The starting design is an antibody Fv that has no settled position on its target: the prediction cannot place it with any confidence. That target is a MIP18 family-like domain-containing protein from Chloroflexota, and the sequence used may be just one domain of it.

Target sequence: MTENTEDVVLEALRGVIDPEIGLNVVELGLIRDLEVENGHTKITMILTTPFCPYGPAMIEQVRRTADEASGGTTEVEIGTELWDPSMMEEGAGGDWGLF

Starting Fv: VH: QVQLQESGAGLVKPSETLSLTCGVAGGLSSKALYSWIRQPPGKGLEWIGEIYGSDDTNYNPSLKSRVTISVDTSKSQFSLKLSSVTAADTAVYYCARFESDRFEEESTQYWGQGTLVTVSS VL: DIQMTQSPSILSASVGDRVTITCRASQSIYSFLAWYQQKPGKAPTLVIYDASSRASGVPSRFSGTESGTEFTLTISSLQPDDFATYYCQQYYSDPSTFGQGTKLEIK

Structure prediction before any mutation:
């Protein structure tokens, strides 16, 4: 049951774009953990840089998008991992790492 | 090697415009957040506003109608204008740069040394 | 505006003491909190960012923790260089706001 809902939430999160980079939060690897239990979603998220001016807006968009996709409530936690381009999905962004 | 230094008049008359410039040795970065912060003598810190890139500004709502922050990339400078000043605007004014390199593990901040601006007749 | 309530206002301590300074946010700010040290006549310097990450060059005796809307700066063994005023800052929501400060004085 929950694994289908988790997949639905994760795919919905592909609609949340990092406005600095222009890629979605899923393909960037910013969603580090996602669990749905009894209509409550717990997400562990990171950002590509500290002090990111778009961070708060992306976090709220992730929370709202997950709420809509699951039909429930969502808690977002900020992870402690430092983001690295190797966390991106294969083929994501083409050659943005060259910029 | 990045160094920030405030410059501008240290005395401003009431109702006039406070104008400060922050010189950024090492050049401006499009990936940095440039901010103005002030501290009234003996008191705490107050965020005035910030600029990202050349024109993406956010201002403290309490000051928003009086504040302009701008960038001059050719001179590696960013500026603060605060209009219609009163004695309540007397403070040490700091410029700052907040940045993390995507490829380094640590965040860095750079602050100017601060400049006292007194609003007095 | 998000209010940052910092305590204590003044803390007297001796070299070698473990000290704790607390900052409480009026609403969730996630981990968007920094701690600064400021000495008289100087600009603030970053100690902790993102609630728990030490800034470059900051000794390991400084640590930050968070629980809900409560944030704590801990100095595990106070050194003479650590006597200063400390401020927390939230940068989650505009306007960014600071706590009122904690003056750490020698006993």
């Amino acid at each position: 049951m929950t694994e289908n809902t988790e997949d639905v939430v994760l795919e919905a999160l592909r609609g949340v774009i990092d406005p600095e980079i222009g890629l979605n939060v899923v393909e960037l690897g910013l969603i580090r953990d996602l669990e749905v239990e009894n209509g409550h979603t717990k997400i562990t998220m990171i950002l590509t840089t500290p002090f990111c001016p778009y961070g708060p807006a992306m976090i709220e968009q992730v929370r709202r998008t997950a709420d809509e996709a699951s039909g429930g409530t969502t808690e977002v936690e900020i992870g402690t991992e430092l983001w690295d381009p190797s966390m991106m999905e294969e083929g994501a962004g083409g050659d943005w790492g060259l910029f | 090697q990045v160094q920030l230094q405030e410059s501008g008049a240290g005395l401003v008359k009431p109702s006039e415009t406070l104008s400060l410039t922050c010189g950024v040795a090492g050049g401006l970065s499009s990936k940095a957040l440039y901010s103005w912060i002030r501290q009234p003598p003996g008191k705490g810190l107050e965020w005035i506003g910030e600029i990202y890139g050349s024109d993406d500004t956010n201002y403290n709502p309490s000051l928003k109608s009086r504040v302009t922050i701008s960038v001059d990339t050719s001179k590696s400078q960013f500026s603060l204008k605060l209009s219609s000043v009163t004695a309540a605007d007397t403070a040490v004014y700091y410029c700052a740069r907040f940045e993390s390199d995507r490829f380094e593990e640590e965040s860095t901040q750079y602050w100017g040394q601060g400049t006292l601006v007194t609003v007095s007749s | 505006d998000i209010q940052m309530t910092q305590s204590p206002s003044i803390l007297s301590a001796s070299v070698g003491d473990r000290v704790t300074i607390t900052c409480r946010a009026s609403q969730s700010i996630y981990s968007f909190l920094a701690w600064y040290q400021q000495k008289p006549g100087k600009a603030p310097t970053l100690v902790i960012y993102d609630a728990s990450s030490r800034a470059s060059g900051v000794p390991s005796r400084f640590s930050g923790t968070e629980s809900g809307t409560e944030f704590t700066l801990t100095i595990s063994s106070l050194q003479p260089d650590d006597f200063a005023t400390y401020y927390c800052q939230q940068y989650y929501s505009d306007p960014s706001t600071f706590g009122q400060g904690t003056k750490l004085e020698i006993k």

Every structure here is predicted, and every judgement about binding is inferred from those structures, with nothing measured. Antibody residues carry H: or L: for the heavy or light chain, and target residues have no prefix. Numbering runs sequentially along each chain and follows no antibody scheme. Each variant is made from the current lead and compared with it.

The first variant, L:Y91->V in CDR-L3, is inferior to the starting design by the score. It trades a large aromatic side chain for a short, branched one. Neither version has a reliable pose, so there are no contacts to explain the difference.

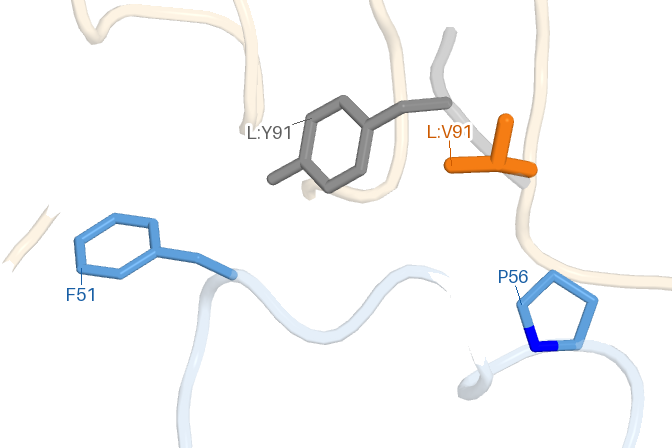
L:Y91->V is shown with target F51 and P56, with the old side chain gray, the new one orange and target residues blue, as in all the close-ups. Dashes in these pictures mark polar contacts in a single prediction; the text follows the consensus of the predictions, so the two can differ.

L:Y91->L also scores as inferior. Leucine reaches further than valine and remains hydrophobic, but the complex is still too uncertain to interpret. The starting design stays the current lead.

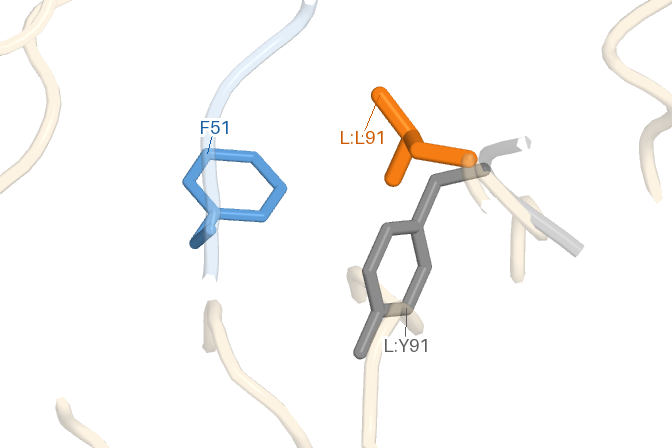
L:Y91->L is shown with target F51.

In CDR-H2, H:D56->E is superior by the score and becomes the current lead. The Fv now takes up a credible pose, in which H:E56 hydrogen bonds to Y54 in a target helix. Glutamate keeps the charge of aspartate and adds a methylene, so the extra reach plausibly brings the carboxylate to the tyrosine. Without a dependable earlier pose, it is hard to say how much of the gain comes from that bond.

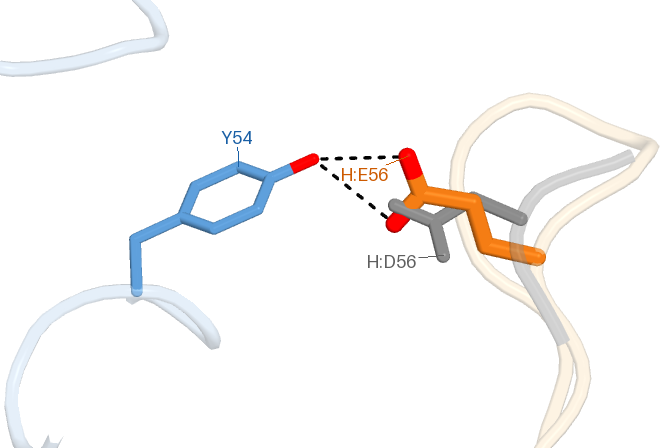
H:D56->E is shown with target Y54.

The score puts H:R102->Y, in CDR-H3, as far inferior to the current lead. The arginine forms a salt bridge with target E20 and lies against I21 and T49, spanning two target loops. Tyrosine has neither the positive charge nor the flexibility, which may be why the variant loses its defined pose. The arginine stays.

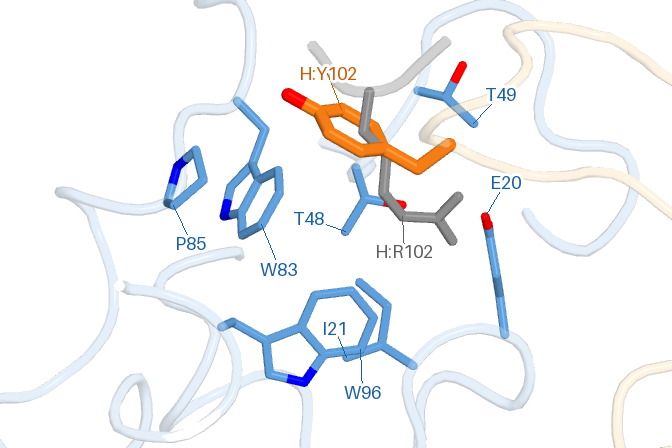
H:R102->Y appears with target E20, I21, T48, T49, W83, P85 and W96.

Back in CDR-L3, L:Y92->I is far inferior by the score and is set aside. The tyrosine rests on target P56, and with isoleucine the Fv can no longer be placed reliably. Aromatic rings stack well on proline, and a branched aliphatic side chain probably cannot stand in for that flat face.

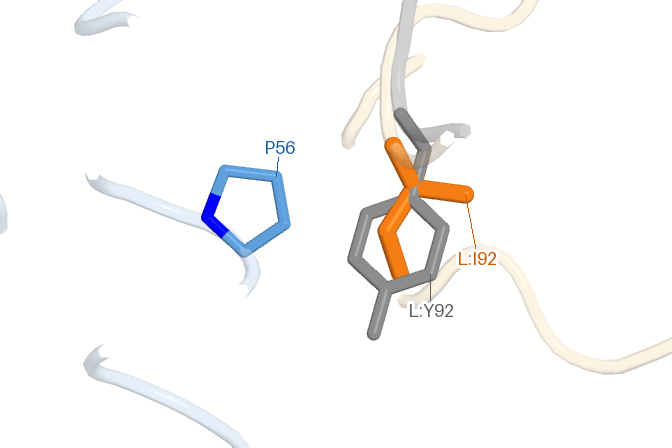
L:Y92->I is shown with target P56.

L:D50->F, in CDR-L2, comes out about level with the current lead. The aspartate only grazes target P50, whereas phenylalanine packs against L47, P50 and I78. The added hydrophobic contact brings no clear benefit, and the contacts do not say why. The current lead keeps L:D50.

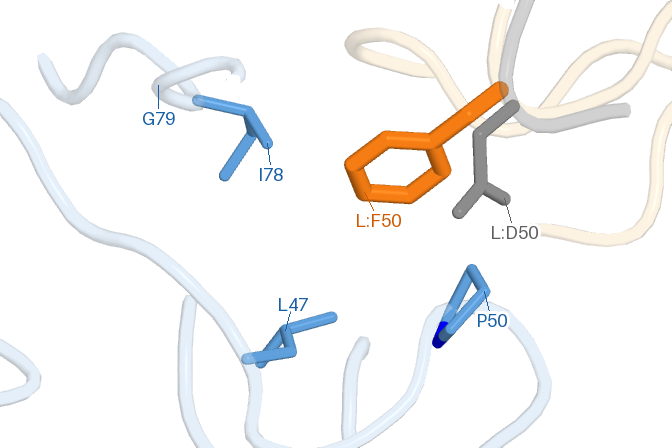
L:D50->F appears with target L47, P50, I78 and G79.

With H:E105->Q in CDR-H3, the design is superior by the score, and the substitution is carried forward. Glutamate makes only glancing contact with target L82, while glutamine packs against it and hydrogen bonds to the backbone of T48. The two side chains are nearly the same size, but the amide can donate a hydrogen bond and is less costly to bury beside a leucine, which likely explains the preference. Elsewhere, H:R102 gains a hydrogen bond to T48, and L:D50 gains one to the backbone of F51.

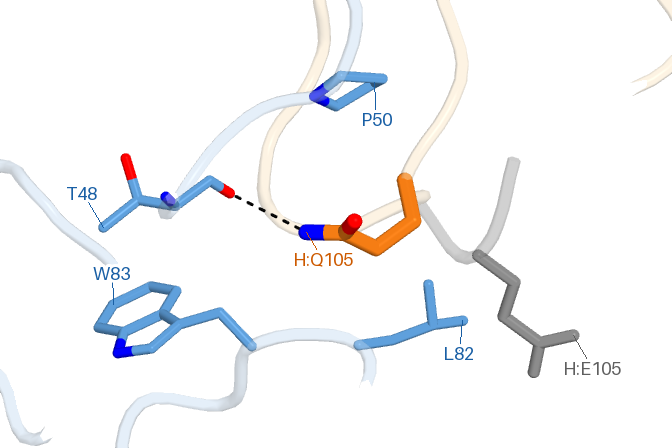
H:E105->Q is shown with target T48, P50, L82 and W83.

L:Y91->L is tried again on this background and proves far inferior by the score. This time there is a structure to reason from: the tyrosine packs against target F51, and with leucine the pose becomes uncertain. Together with the valine result, this suggests that F51 is better served by an aromatic partner than by an aliphatic one.

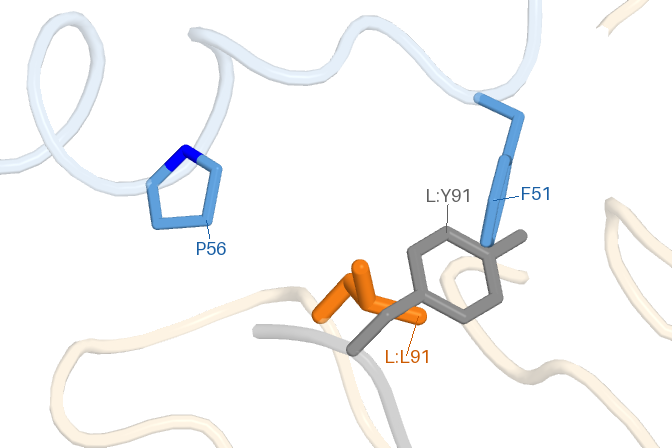
L:Y91->L appears with target F51 and P56.

H:F98->I, near the base of CDR-H3, scores as superior and gives the next current lead. Both side chains pack against target F51, so the changes in contact lie elsewhere. H:Q105 now also meets P50, and L:Y30 hydrogen bonds to R63. In exchange, H:R102 gives up its hydrogen bond to T48 and its packing on T49, and H:S107 leaves P50. The smaller residue may let the Fv settle a little differently around F51, which evidently does not need a ring from every neighbour.

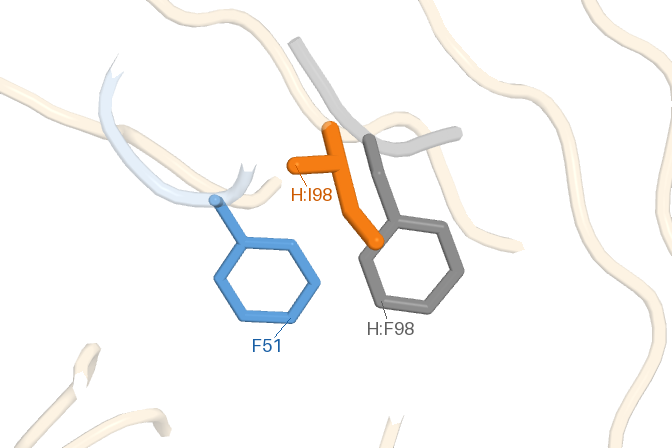
H:F98->I is shown with target F51.

By the score, H:R102->I is inferior. In the current lead the arginine pairs with target E20 and packs against I21, T48 and W83. Isoleucine keeps T48 and W83 and adds F99, but loses I21 and the salt bridge. It seems to imitate the aliphatic stem of arginine while offering nothing in place of the charged tip.

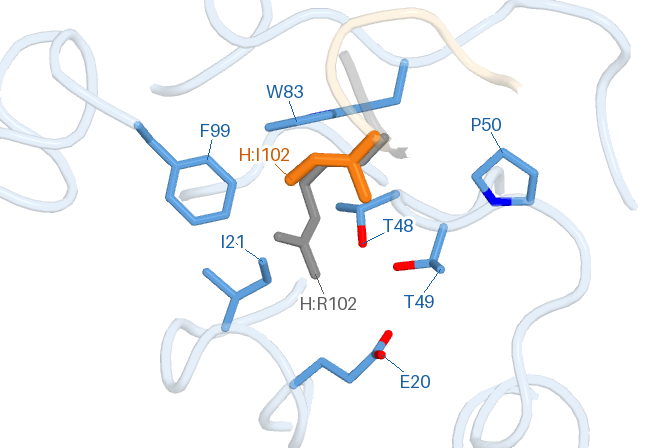
H:R102->I appears with target E20, I21, T48, T49, P50, W83 and F99.

At the same position, H:R102->T is far inferior by the score, so arginine is retained. Threonine looks well connected, with hydrogen bonds to target E20, T48 and T49, a backbone hydrogen bond to E20, and packing against I21 and W83. But the salt bridge is gone, and the heavy chain contacts rearrange. H:Y52 loses its hydrogen bond to E20 and its contact with P53, and H:E56 loses its bond to Y54. Instead, H:K31 makes a backbone hydrogen bond to Y54, and H:L33 packs against P53 and Y54. The new contacts apparently do not repay the loss of the charge pair and the CDR-H2 bonds.

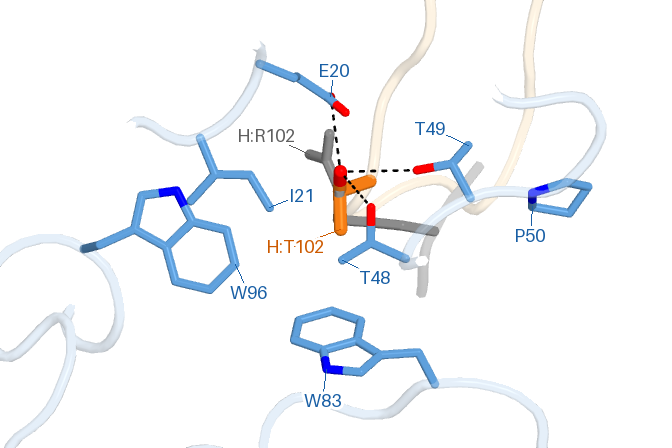
H:R102->T appears with target E20, I21, T48, T49, P50, W83 and W96.

In CDR-L1, L:Y30->W gives a variant that scores as inferior and is not kept. Tyrosine lies on target I59 and I78 and hydrogen bonds to R63. Tryptophan contacts E77 and I78, leaving both helix residues. L:F32 also comes off G55 and P56, and H:Q105 off P50, although H:L33 picks up P53, and H:S100 and H:R102 pick up T49. The bulkier ring, which has no hydroxyl, probably weakens the fit of CDR-L1 along the helix.

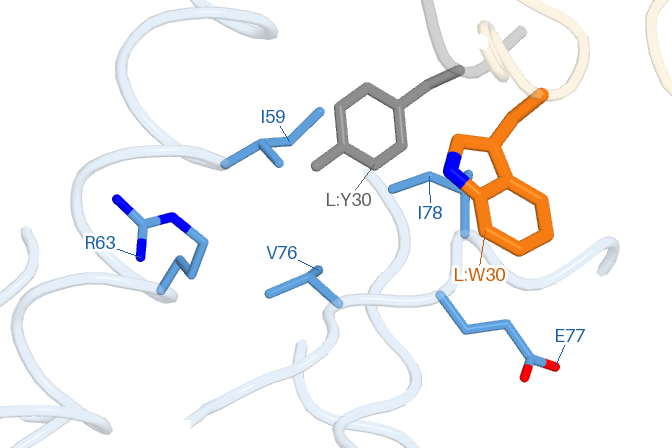
L:Y30->W is shown with target I59, R63, V76, E77 and I78.

L:Y91->M is far inferior to the current lead by the score. Methionine still packs against target F51, as tyrosine does, but the hydrogen bonds from L:D50 to the F51 backbone and from L:Y30 to R63 disappear, as does the contact of H:Q105 with P50. In their place, H:R102 bonds to T48, H:S107 meets F51 and L:D50 packs against P50. Touching F51 appears not to be enough, and the rigid tyrosine ring may also hold the surrounding contacts in register.

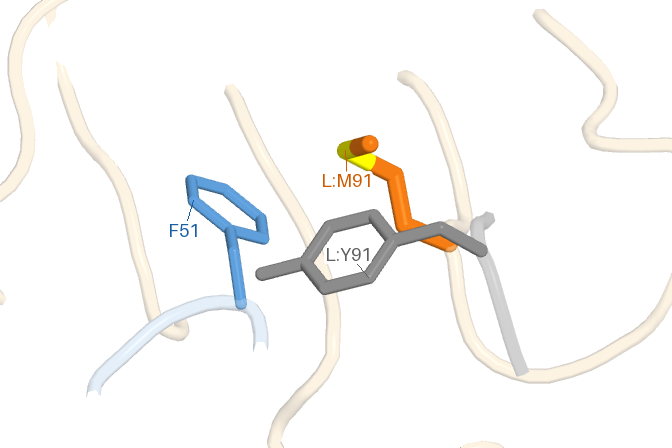
L:Y91->M is shown with target F51.

The score also makes H:Q105->R far inferior. Arginine keeps the contact with target L82 but loses the glutamine's hydrogen bond to the T48 backbone and its packing against P50. The bond between L:Y30 and R63 goes too. Since glutamine outscores both glutamate and arginine, the site seems to suit a neutral amide of moderate length.

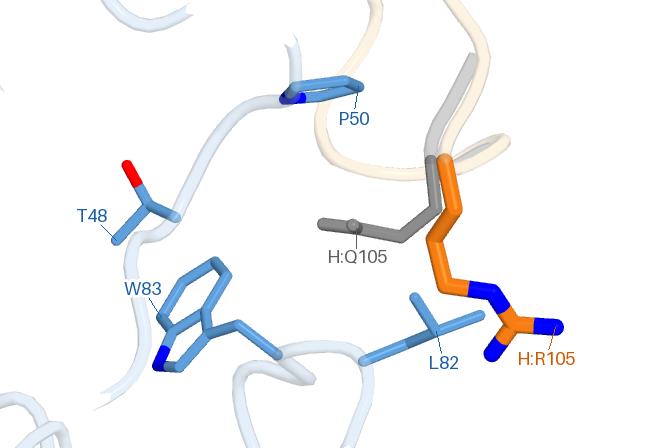
H:Q105->R appears with target T48, P50, L82 and W83.

L:S31->T, in CDR-L1, is superior by the score and is taken into the current lead. Serine has no consistent contact with the target, whereas threonine packs against I78 on a target strand. The added methyl group plausibly reaches this hydrophobic surface while the residue stays small and polar. Across the interface, H:R102 gains contact with F99.

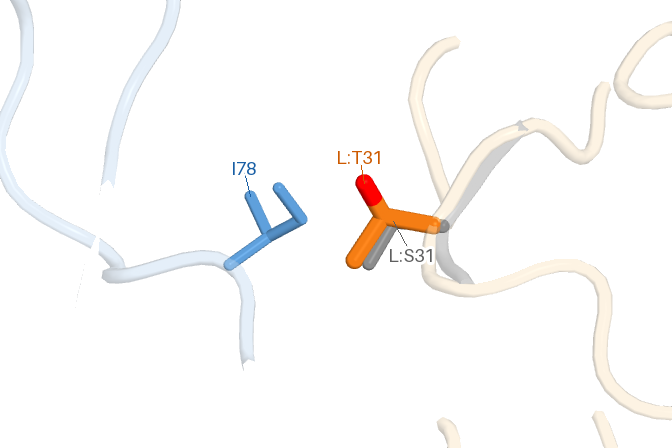
L:S31->T is shown with target I78.

L:Y92->L scores as far inferior, and the tyrosine stays. Leucine still contacts target P56, but L:T31 loses I78. H:R102 loses F99, and its hydrogen bond to T49 gives way to simple packing. As with isoleucine here, the likely reading is that an aliphatic side chain seats the Fv on the proline less well than a ring does.

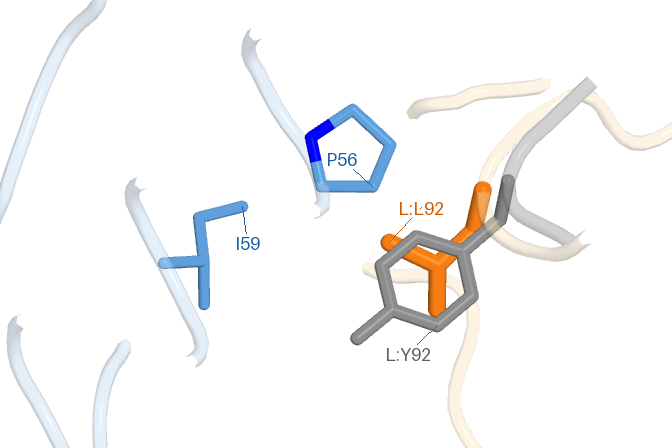
L:Y92->L appears with target P56 and I59.

The best design of the series carries H:D56->E/H:F98->I/H:E105->Q/L:S31->T. It is far superior to the starting design by the score, and its interface is predicted with confidence.

Final Fv: VH: QVQLQESGAGLVKPSETLSLTCGVAGGLSSKALYSWIRQPPGKGLEWIGEIYGSDETNYNPSLKSRVTISVDTSKSQFSLKLSSVTAADTAVYYCARIESDRFEQESTQYWGQGTLVTVSS VL: DIQMTQSPSILSASVGDRVTITCRASQSIYTFLAWYQQKPGKAPTLVIYDASSRASGVPSRFSGTESGTEFTLTISSLQPDDFATYYCQQYYSDPSTFGQGTKLEIK

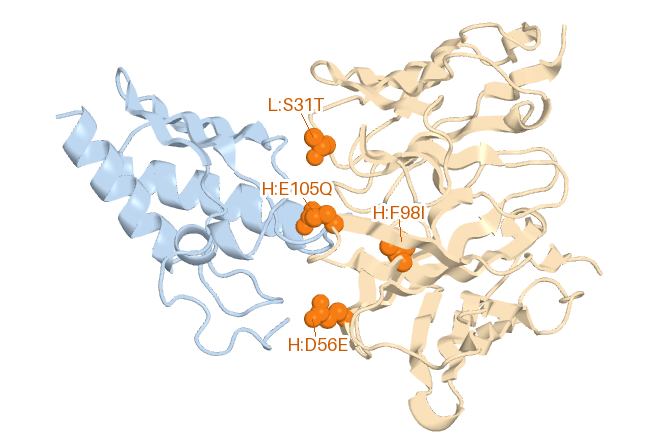
The whole final complex is shown with the target pale blue, the binder pale orange and the side chains that differ from the start as orange spheres.

The predictions favor a binder that surrounds the target loop from L47 to F51. Target F51 is met by H:I98, L:Y91 and the framework residue L:Y49, with isoleucine preferred to phenylalanine at H:98 and tyrosine preferred to valine, leucine or methionine at L:91. The backbone of that loop takes hydrogen bonds from H:Q105, H:S100 and L:D50. A neutral amide does best at H:105, while L:50 accepts phenylalanine about as well as aspartate.

Around this centre, the models favor arginine at H:102, long enough to pack against I21, T48, W83 and F99 while pairing with E20, and next to it H:F103 covers P85 and F99. In CDR-H2, H:Y52 bonds to E20 and lies against Y54, which a glutamate at H:56 also reaches. The light chain lays aromatic rings along the target helix, with L:Y92 on P56, L:F32 on G55, P56 and I59, and L:Y30 on I59 and bonded to R63. A small threonine at L:31 adds contact with I78.

The changes to avoid, on these predictions, are aliphatic replacements for the CDR-L3 tyrosines, tryptophan at L:30, a charged residue at H:105 and loss of the arginine at H:102. Extra contacts alone are no guarantee of better predicted binding, particularly when they come at the expense of the salt bridge or of hydrogen bonds elsewhere in the interface.